# Mutating a nanobody against a Cytophagales thioredoxin

The starting design is a 119-residue nanobody that sits across a strand and neighbouring helices of its target, a thioredoxin from Cytophagales. All structures here are computed, and each verdict on binding is a prediction from the modelled interface, not a measurement.

Target sequence: MPSEKNEGTSEVPAGMSQDEFQKLIASTQPVLIDFFAPWCAPCKQMAPTLEKLTKEYAGKATIKTINYDDNKALARSLQVDEIPVFLLYKNGMLLWRGMGLMPEKEFREVIDGAL

Starting nanobody: QVQLVESGGGLVQAGGSLRLSCGASGTTLFISRVGWYRQASGKQRELVASIIVGRRTKYADSVKGRFTISRDNAKNTVYLQMNSLKPEDTAVYYCKAYMFSGVQQETYWGQGTQVTVSS

Predicted structure:
Amino acid sequence: MPSEKNEGTSEVPAGMSQDEFQKLIASTQPVLIDFFAPWCAPCKQMAPTLEKLTKEYAGKATIKTINYDDNKALARSLQVDEIPVFLLYKNGMLLWRGMGLMPEKEFREVIDGAL
Amino acid sequence: QVQLVESGGGLVQAGGSLRLSCGASGTTLFISRVGWYRQASGKQRELVASIIVGRRTKYADSVKGRFTISRDNAKNTVYLQMNSLKPEDTAVYYCKAYMFSGVQQETYWGQGTQVTVSS
């Protein structure tokens, strides 16, 4: 039997694995993590803003929306107890954490500051 | 050990200017937020100015229009430009930095730098 970690497990965890997350945040460009769920009204209110920023920052920063309900283990490890929560990473380091309804201007300021 | 290093303090005549710097040594952690505080002799330490990674700033009323906080994220360094200095600005100035170690927010204080404004 192959190693448990890498035995080609076909079961899909309820979201992104720790290894996948670590690879994402290791980027030399900023990565904004957005914890979202369909039942979260402020999350839905912000979705158009995050979509706009994703397009605008293409090639310079990554905005990654993560479904909270499908990623409970990851959320727990990141101390995300409620949503929306935003985590800005670069080179594997957390640079900024935001919570709740956020103005577009604040996202721009923090992403631009990390470029 | 993480050390915050303030520099740029000194003696200056009223109406003059100084530029304070705050940088971290002993770490590669990014300064997420920094505040400049000051403590005059016999008084409580007070917030003077703060800035986050996104460059949003906040100032005490007593320094608005005279002091400017800024940051250079590539150098992981924060500055306080102090213009039109008054004798009441005389104090020890401290930087306080917030950094994330993993997901835990940690805070560090500098040793302080003396600013003396003579009339």
């Amino acid at each position: 039997m192959p190693s448990e970690k890498n035995e080609g497990t076909s079961e899909v965890p309820a979201g992104m694995s720790q290894d996948e997350f670590q690879k994402l945040i290791a980027s030399t460009q900023p990565v904004l993590i957005d914890f979202f769920a369909p039942w979260c009204a402020p999350c839905k209110q912000m979705a158009p803003t995050l979509e706009k920023l994703t397009k605008e920052y293409a090639g310079k920063a990554t905005i990654k929306t993560i479904n909270y309900d499908d990623n409970k283990a990851l959320a727990r490890s990141l101390q995300v107890d409620e949503i929306p929560v935003f985590l800005l990473y670069k080179n594997g380091m957390l640079l900024w954490r935001g919570m709740g309804l956020m103005p577009e201007k604040e996202f721009r300021e923090v992403i631009d500051g990390a470029l | 050990q993480v050390q915050l290093v303030e520099s740029g303090g000194g003696l200056v005549q009223a109406g003059g200017s100084l530029r304070l710097s705050c940088g971290a040594s002993g770490t590669t952690l990014f300064i997420s937020r920094v505040g400049w505080y000051r403590q005059a002799s016999g008084k409580q330490r007070e917030l003077v100015a703060s800035i986050i990674v996104g460059r949003r700033t906040k100032y005490a009323d007593s320094v608005k229009g005279r002091f400017t906080i800024s940051r250079d994220n590539a150098k992981n360094t924060v500055y306080l430009q102090m213009n039109s200095l008054k004798p009441e600005d005389t104090a020890v100035y401290y930087c306080k930095a917030y950094m994330f170690s993993g997901v835990q927010q940690e805070t560090y204080w500098g040793q302080g730098t003396q600013v003396t404004v003579s009339s």

Numbering is sequential along each chain, not by an antibody scheme. In the binder's CDR1 loop, Phe30 rests against target Leu95, and Ser32 hydrogen-bonds to that leucine's backbone. In CDR2, Val53 lies against target Gly113, and Arg56 forms salt bridges with target Glu106 and Glu109. Framework Asn73 hydrogen-bonds to the backbone of target Gly113. In CDR3, Phe100 covers target Leu94, Leu95 and Trp96, Val103 meets target Leu78 and Gln79, and Gln104 hydrogen-bonds to the same Gln79.

Each variant is built from and compared with the reference, the best design so far, beginning with this one.

## 1. T28G, S32Y, I52L, F100W

Checked in silico, the T28G, S32Y, I52L and F100W variant looks like a large downgrade. It has no reliable placement on the target, so its new contacts are unknown. Binder Thr28 and Ile52 only graze the target in the reference, whereas Ser32 and Phe100 both hold the strand around target Leu95. Larger rings may crowd that strand, but no single mutation can be blamed.

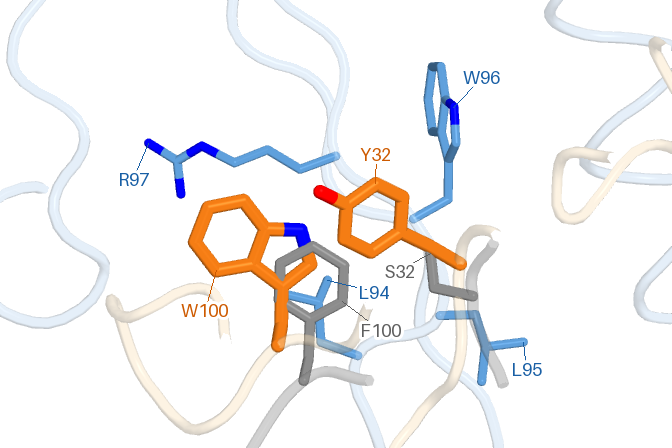
F100W and S32Y are laid onto the reference pose near target Leu94 to Arg97, with old side chains gray, new ones orange and target residues blue. These views use one predicted model apiece and draw its polar contacts as dashes; the text follows the consensus of the predictions, so the two can differ.

## 2. S32V, V53P, F100L, V103Y

Predicted binding under S32V, V53P, F100L and V103Y is severely impaired. Four contacting binder residues change, and no dependable pose remains. Valine lacks the hydroxyl that Ser32 can offer the backbone of target Leu95, and leucine lacks the flat face of Phe100. Either loss could matter, as could a proline in CDR2 or added bulk beside target Leu78 and Gln79.

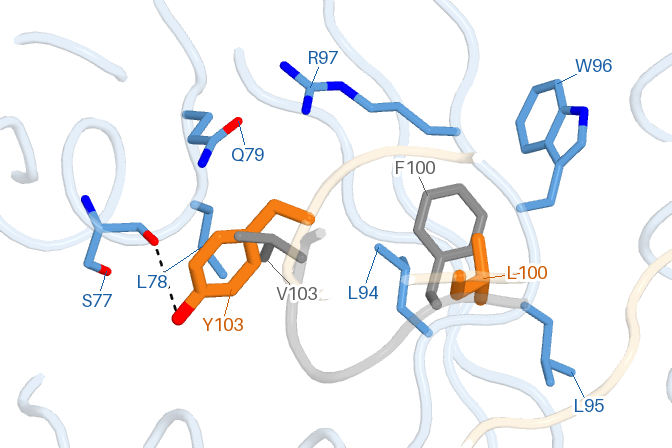
V103Y and F100L are shown with target Ser77 to Gln79 and Leu94 to Arg97.

## 3. L29F, S32R

The L29F and S32R variant is expected to bind the target far worse. Its position on the target is uncertain. Binder Leu29 only brushes target Met93 in the reference, so suspicion falls more on S32R: a long, charged arginine is unlikely to reproduce serine's short reach to the target backbone.

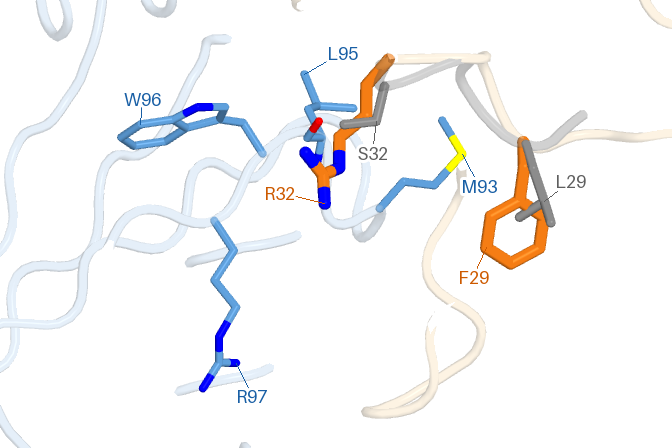
S32R and L29F are overlaid on the reference pose beside target Met93, Leu95, Trp96 and Arg97.

## 4. S32G, V53A

With S32G and V53A, the modelled complex holds together much less tightly than the reference. Both side chains shrink, and no clear pose emerges. Glycine removes the hydroxyl facing target Leu95, and alanine offers less surface to target Gly113. Simply making room at these two positions does not appear to help.

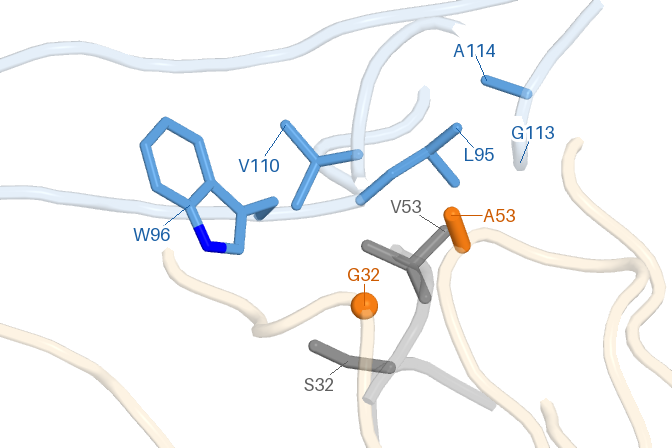
V53A and S32G appear with target Leu95, Trp96, Val110 and Gly113.

## 5. R56K, G102Y

The computed verdict on R56K with G102Y is strongly detrimental. The variant cannot be placed with confidence. Lysine keeps the positive charge but lacks arginine's broad guanidinium group, which may be needed to pair with target Glu106 and Glu109. Alternatively, tyrosine may not fit where binder Gly102 skims target Leu94.

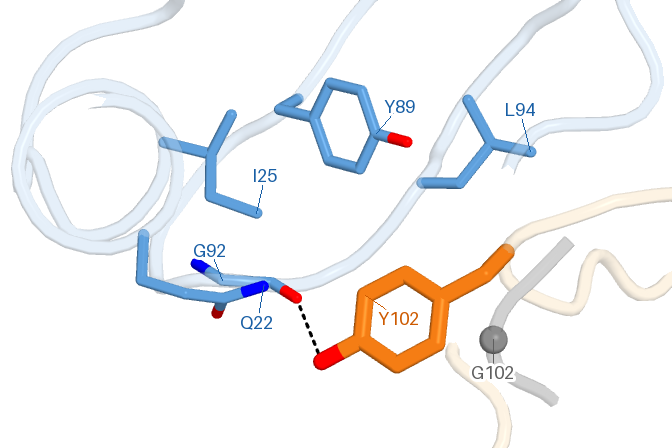
G102Y is shown among target Gln22, Ile25, Tyr89, Gly92 and Leu94.

## 6. F30M, G54N

Predicted engagement of the target wanes sharply with F30M and G54N. No trustworthy pose shows why. A flexible methionine replaces the ring lying on target Leu95, while asparagine adds a side chain where binder Gly54 passes close to target Glu109 and Val110. Looser packing and a strained CDR2 turn are both plausible.

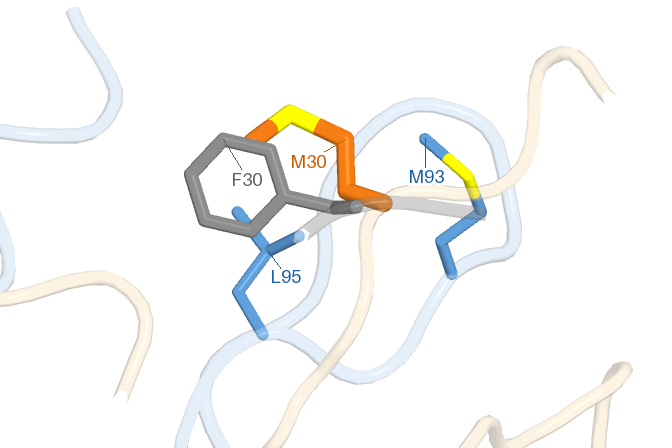
F30M is shown beside target Met93 and Leu95.

## 7. S32L, R56K

In silico, S32L with R56K looks like a major downgrade. The model settles on no firm arrangement. Leucine's side chain cannot hydrogen-bond to target Leu95, and lysine alters the group facing the target's glutamates. Both polar anchors may matter, though neither is changed alone.

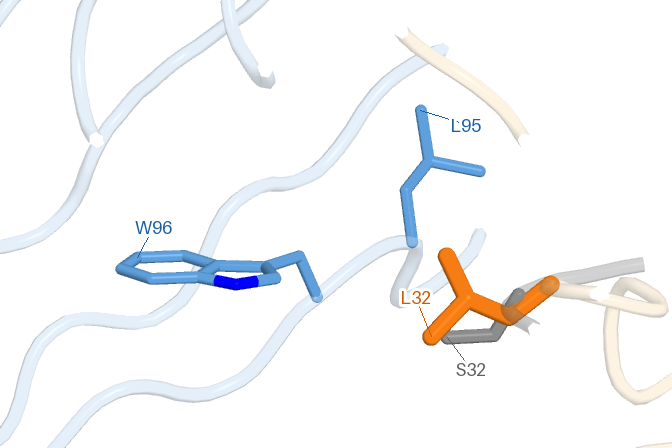
S32L appears next to target Leu95 and Trp96.

## 8. F30P, R33D, I52D, V53L

Binding under F30P, R33D, I52D and V53L is predicted to be impaired. The pose is unresolved. In the reference, binder Phe30 and Val53 meet target Leu95 and Gly113 respectively, Arg33 has no steady contact, and Ile52 just reaches target Val110. Two new aspartates make the binder more negative, which may suit it poorly to the acidic target helix.

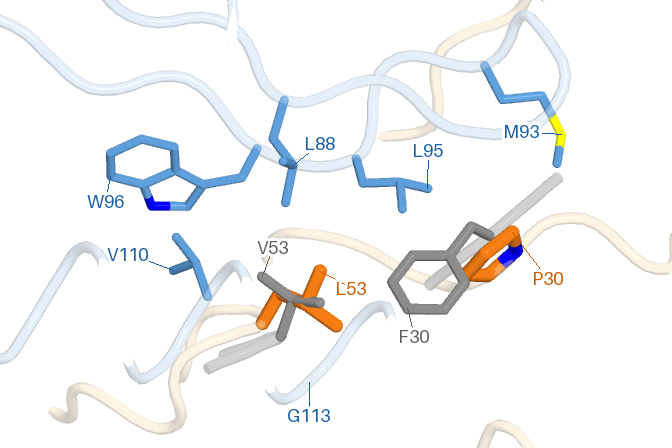
V53L and F30P are shown with target Met93, Leu95, Trp96, Val110 and Gly113.

## 9. L29Q, F30N, G54Y, F100M

For L29Q, F30N, G54Y and F100M, the prediction is that the variant binds worse. Its contacts cannot be read reliably. Polar amides replace hydrophobic side chains near target Met93 and Leu95, and binder position 100 loses its ring, which probably weakens cover of the nonpolar strand. Tyrosine at binder position 54 may also crowd the target helix.

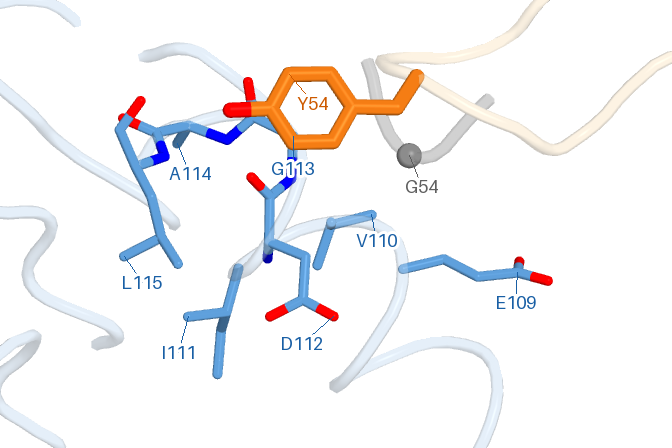
G54Y is laid onto the reference pose alongside target Glu109 to Leu115.

## 10. T28N, F30P, V34G, V53L

With T28N, F30P, V34G and V53L, the modelled complex is far tighter than the reference. Where binder Val53 met only target Gly113, the longer Leu53 also reaches Trp96 and Val110, bridging strand and helix. Binder Pro30 keeps the contact with target Leu95 and adds Met93. The binder's unchanged Arg55 now lies against target Glu109 and Asp112. Asn28, like the threonine before it, only grazes target Met93, and binder position 34 has no steady contact before or after.

Broader hydrophobic packing is a likely explanation, but no mutation is isolated. F30P and V53L also occur in variant 8, so their value seems to depend on the accompanying changes. All four mutations carry forward into the new reference.

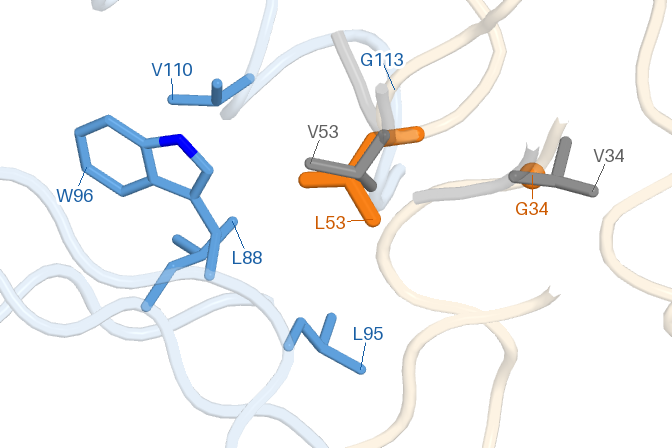
V53L and V34G are shown with target Leu88, Leu95, Trp96, Val110 and Gly113.

## 11. S32N, R56Y, F100Y, Q104W

The S32N, R56Y, F100Y and Q104W combination is computed to be highly detrimental. No convincing pose survives. Tyrosine cannot replace the salt bridge from binder Arg56 to target Glu106, and the side chains that hydrogen-bond to target Leu95 and Gln79 both change shape. F100Y also brings a hydroxyl to a largely nonpolar patch. Any of these could contribute.

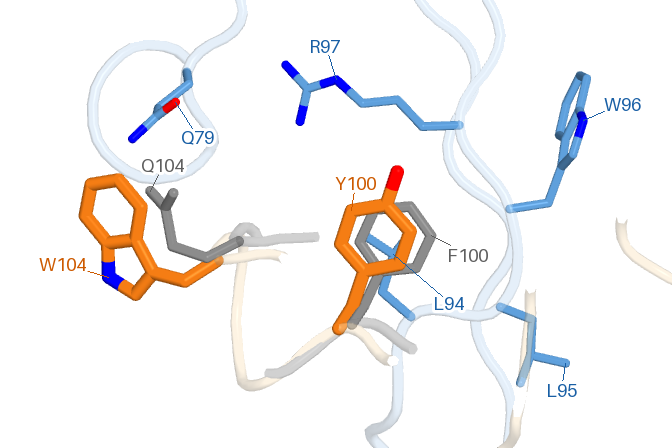
F100Y and Q104W appear with target Gln79 and Leu94 to Arg97.

## 12. L29K, R55D, R56L, G102A

Modelled engagement falls steeply with L29K, R55D, R56L and G102A. The binder's placement becomes uncertain. In the reference, its Leu29 and Gly102 make only glancing contact, while Arg55 and Arg56 face target Glu106, Glu109 and Asp112. Removing both positive charges and adding a negative one probably turns attraction to this helix into repulsion.

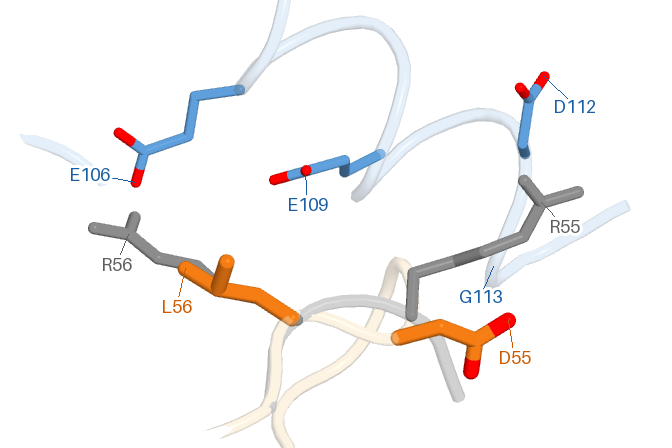
R56L and R55D are overlaid on the reference pose near target Glu106, Glu109, Asp112 and Gly113.

## 13. N28F, L53D, G102F, Q104T

Checked by computation, N28F, L53D, G102F and Q104T together look like a downgrade. The binder adopts a different pose. Its Phe28 lies against target Ser17, Gln18, Phe21, Ala73, Leu74 and Ser77, with backbone hydrogen bonds to Gln22 and Ser77. Binder Phe102 covers target Leu94 to Arg97, and Thr104 keeps a hydrogen bond to target Gln79.

Binder Asp53, however, loses the leucine's contacts with target Trp96, Val110 and Gly113 and merely brushes Met93. The new aromatic contacts apparently do not make up for what the earlier pose provides.

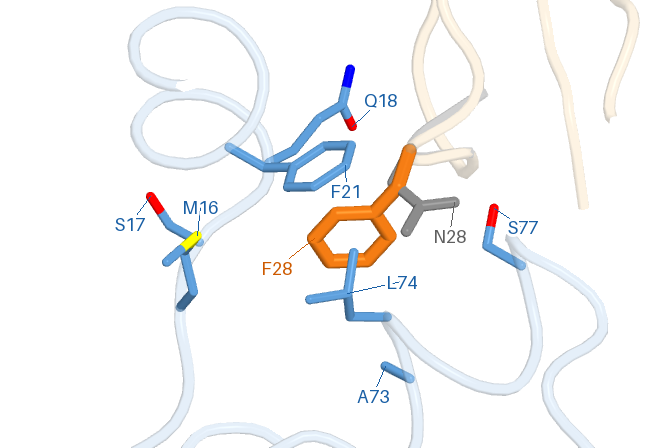
N28F is shown near target Ser17, Gln18, Phe21, Ala73, Leu74 and Ser77, with the reference binder laid onto the new pose.

## 14. R55N, V103W

Expected binding under R55N and V103W is greatly impaired. There is no well-defined pose to inspect. Asparagine is shorter than arginine and offers no charge to target Glu109 and Asp112, while tryptophan may be too large for valine's place against target Leu78 and Gln79. The two effects cannot be separated.

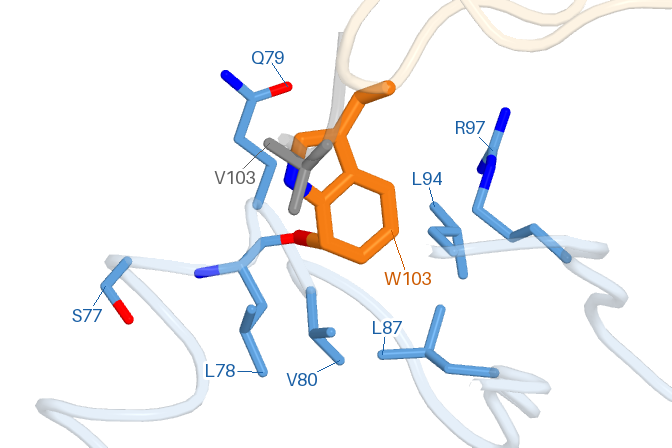
V103W appears among target Ser77 to Val80, Leu87, Leu94 and Arg97.

## 15. Y98E, Q105L

The Y98E and Q105L variant is predicted to bind the target better. Neither binder position makes steady contact with the target, before or after. Elsewhere, binder Leu53 gains a contact with target Leu95. An indirect effect on loop shape is possible, but the contacts do not explain how the gain arises. Both mutations carry forward into the new reference.

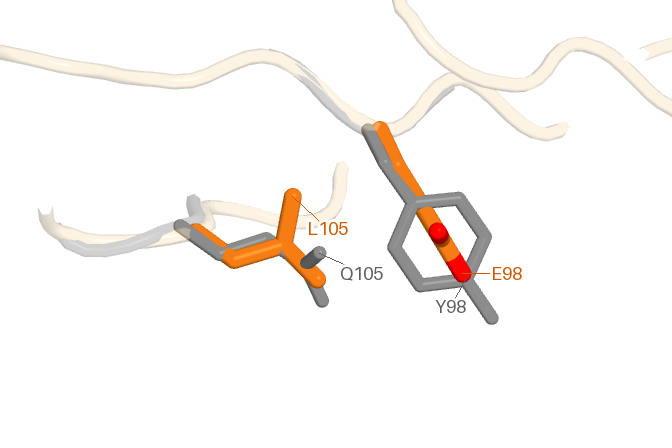
Y98E and Q105L are shown with no target residue close enough to draw.

## 16. S101D, Q104T

With S101D and Q104T, the computed complex is much weaker than the reference. No secure pose is found. In the reference, binder Ser101 has no steady contact and Gln104 hydrogen-bonds to target Gln79. Threonine keeps such a bond in the different pose of variant 13 but may fall short here, or the new aspartate may disturb CDR3.

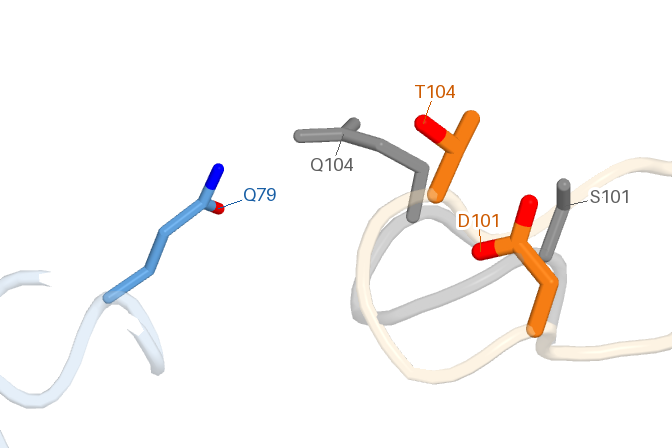
Q104T and S101D are laid onto the reference pose with target Gln79.

## The resulting design

The best design is variant 15, which carries T28N, F30P, V34G, V53L, Y98E and Q105L. It is predicted to bind far better than the start, with moderate confidence in its modelled interface.

Final nanobody: QVQLVESGGGLVQAGGSLRLSCGASGTNLPISRGGWYRQASGKQRELVASIILGRRTKYADSVKGRFTISRDNAKNTVYLQMNSLKPEDTAVYYCKAEMFSGVQLETYWGQGTQVTVSS

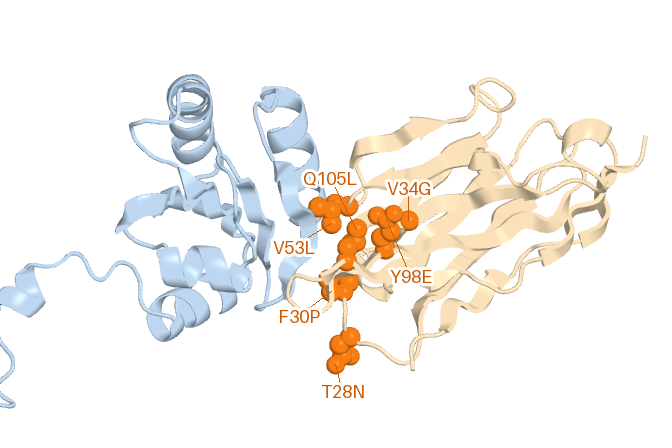
The whole final complex is shown with the target pale blue, the binder pale orange and the side chains that differ from the start as orange spheres.

## What this target wants from a binder

The predictions favor hydrophobic cover along the target strand. Binder Pro30 sits on target Met93 and Leu95, and the ring of Phe100 spans target Leu94 to Arg97. Leucine at binder position 53 links target Leu95 and Trp96 to Val110 and Gly113, and a compact Val103 meets target Leu78 and Gln79.

Around this core, they favor binder Arg55 and Arg56 facing the acidic helix, with Arg56 salt-bridged to target Glu106. They also favor keeping the hydrogen bonds from binder Ser32 to the target's Leu95 backbone, from Asn73 to its Gly113 backbone, and from Gln104 to its Gln79.

The modelled results argue against replacing binder Ser32, Arg56 or Phe100, putting acidic residues in CDR2, or adding bulk at binder positions 54, 102 and 103. Every variant combines mutations, so these preferences are inferences from groups of changes.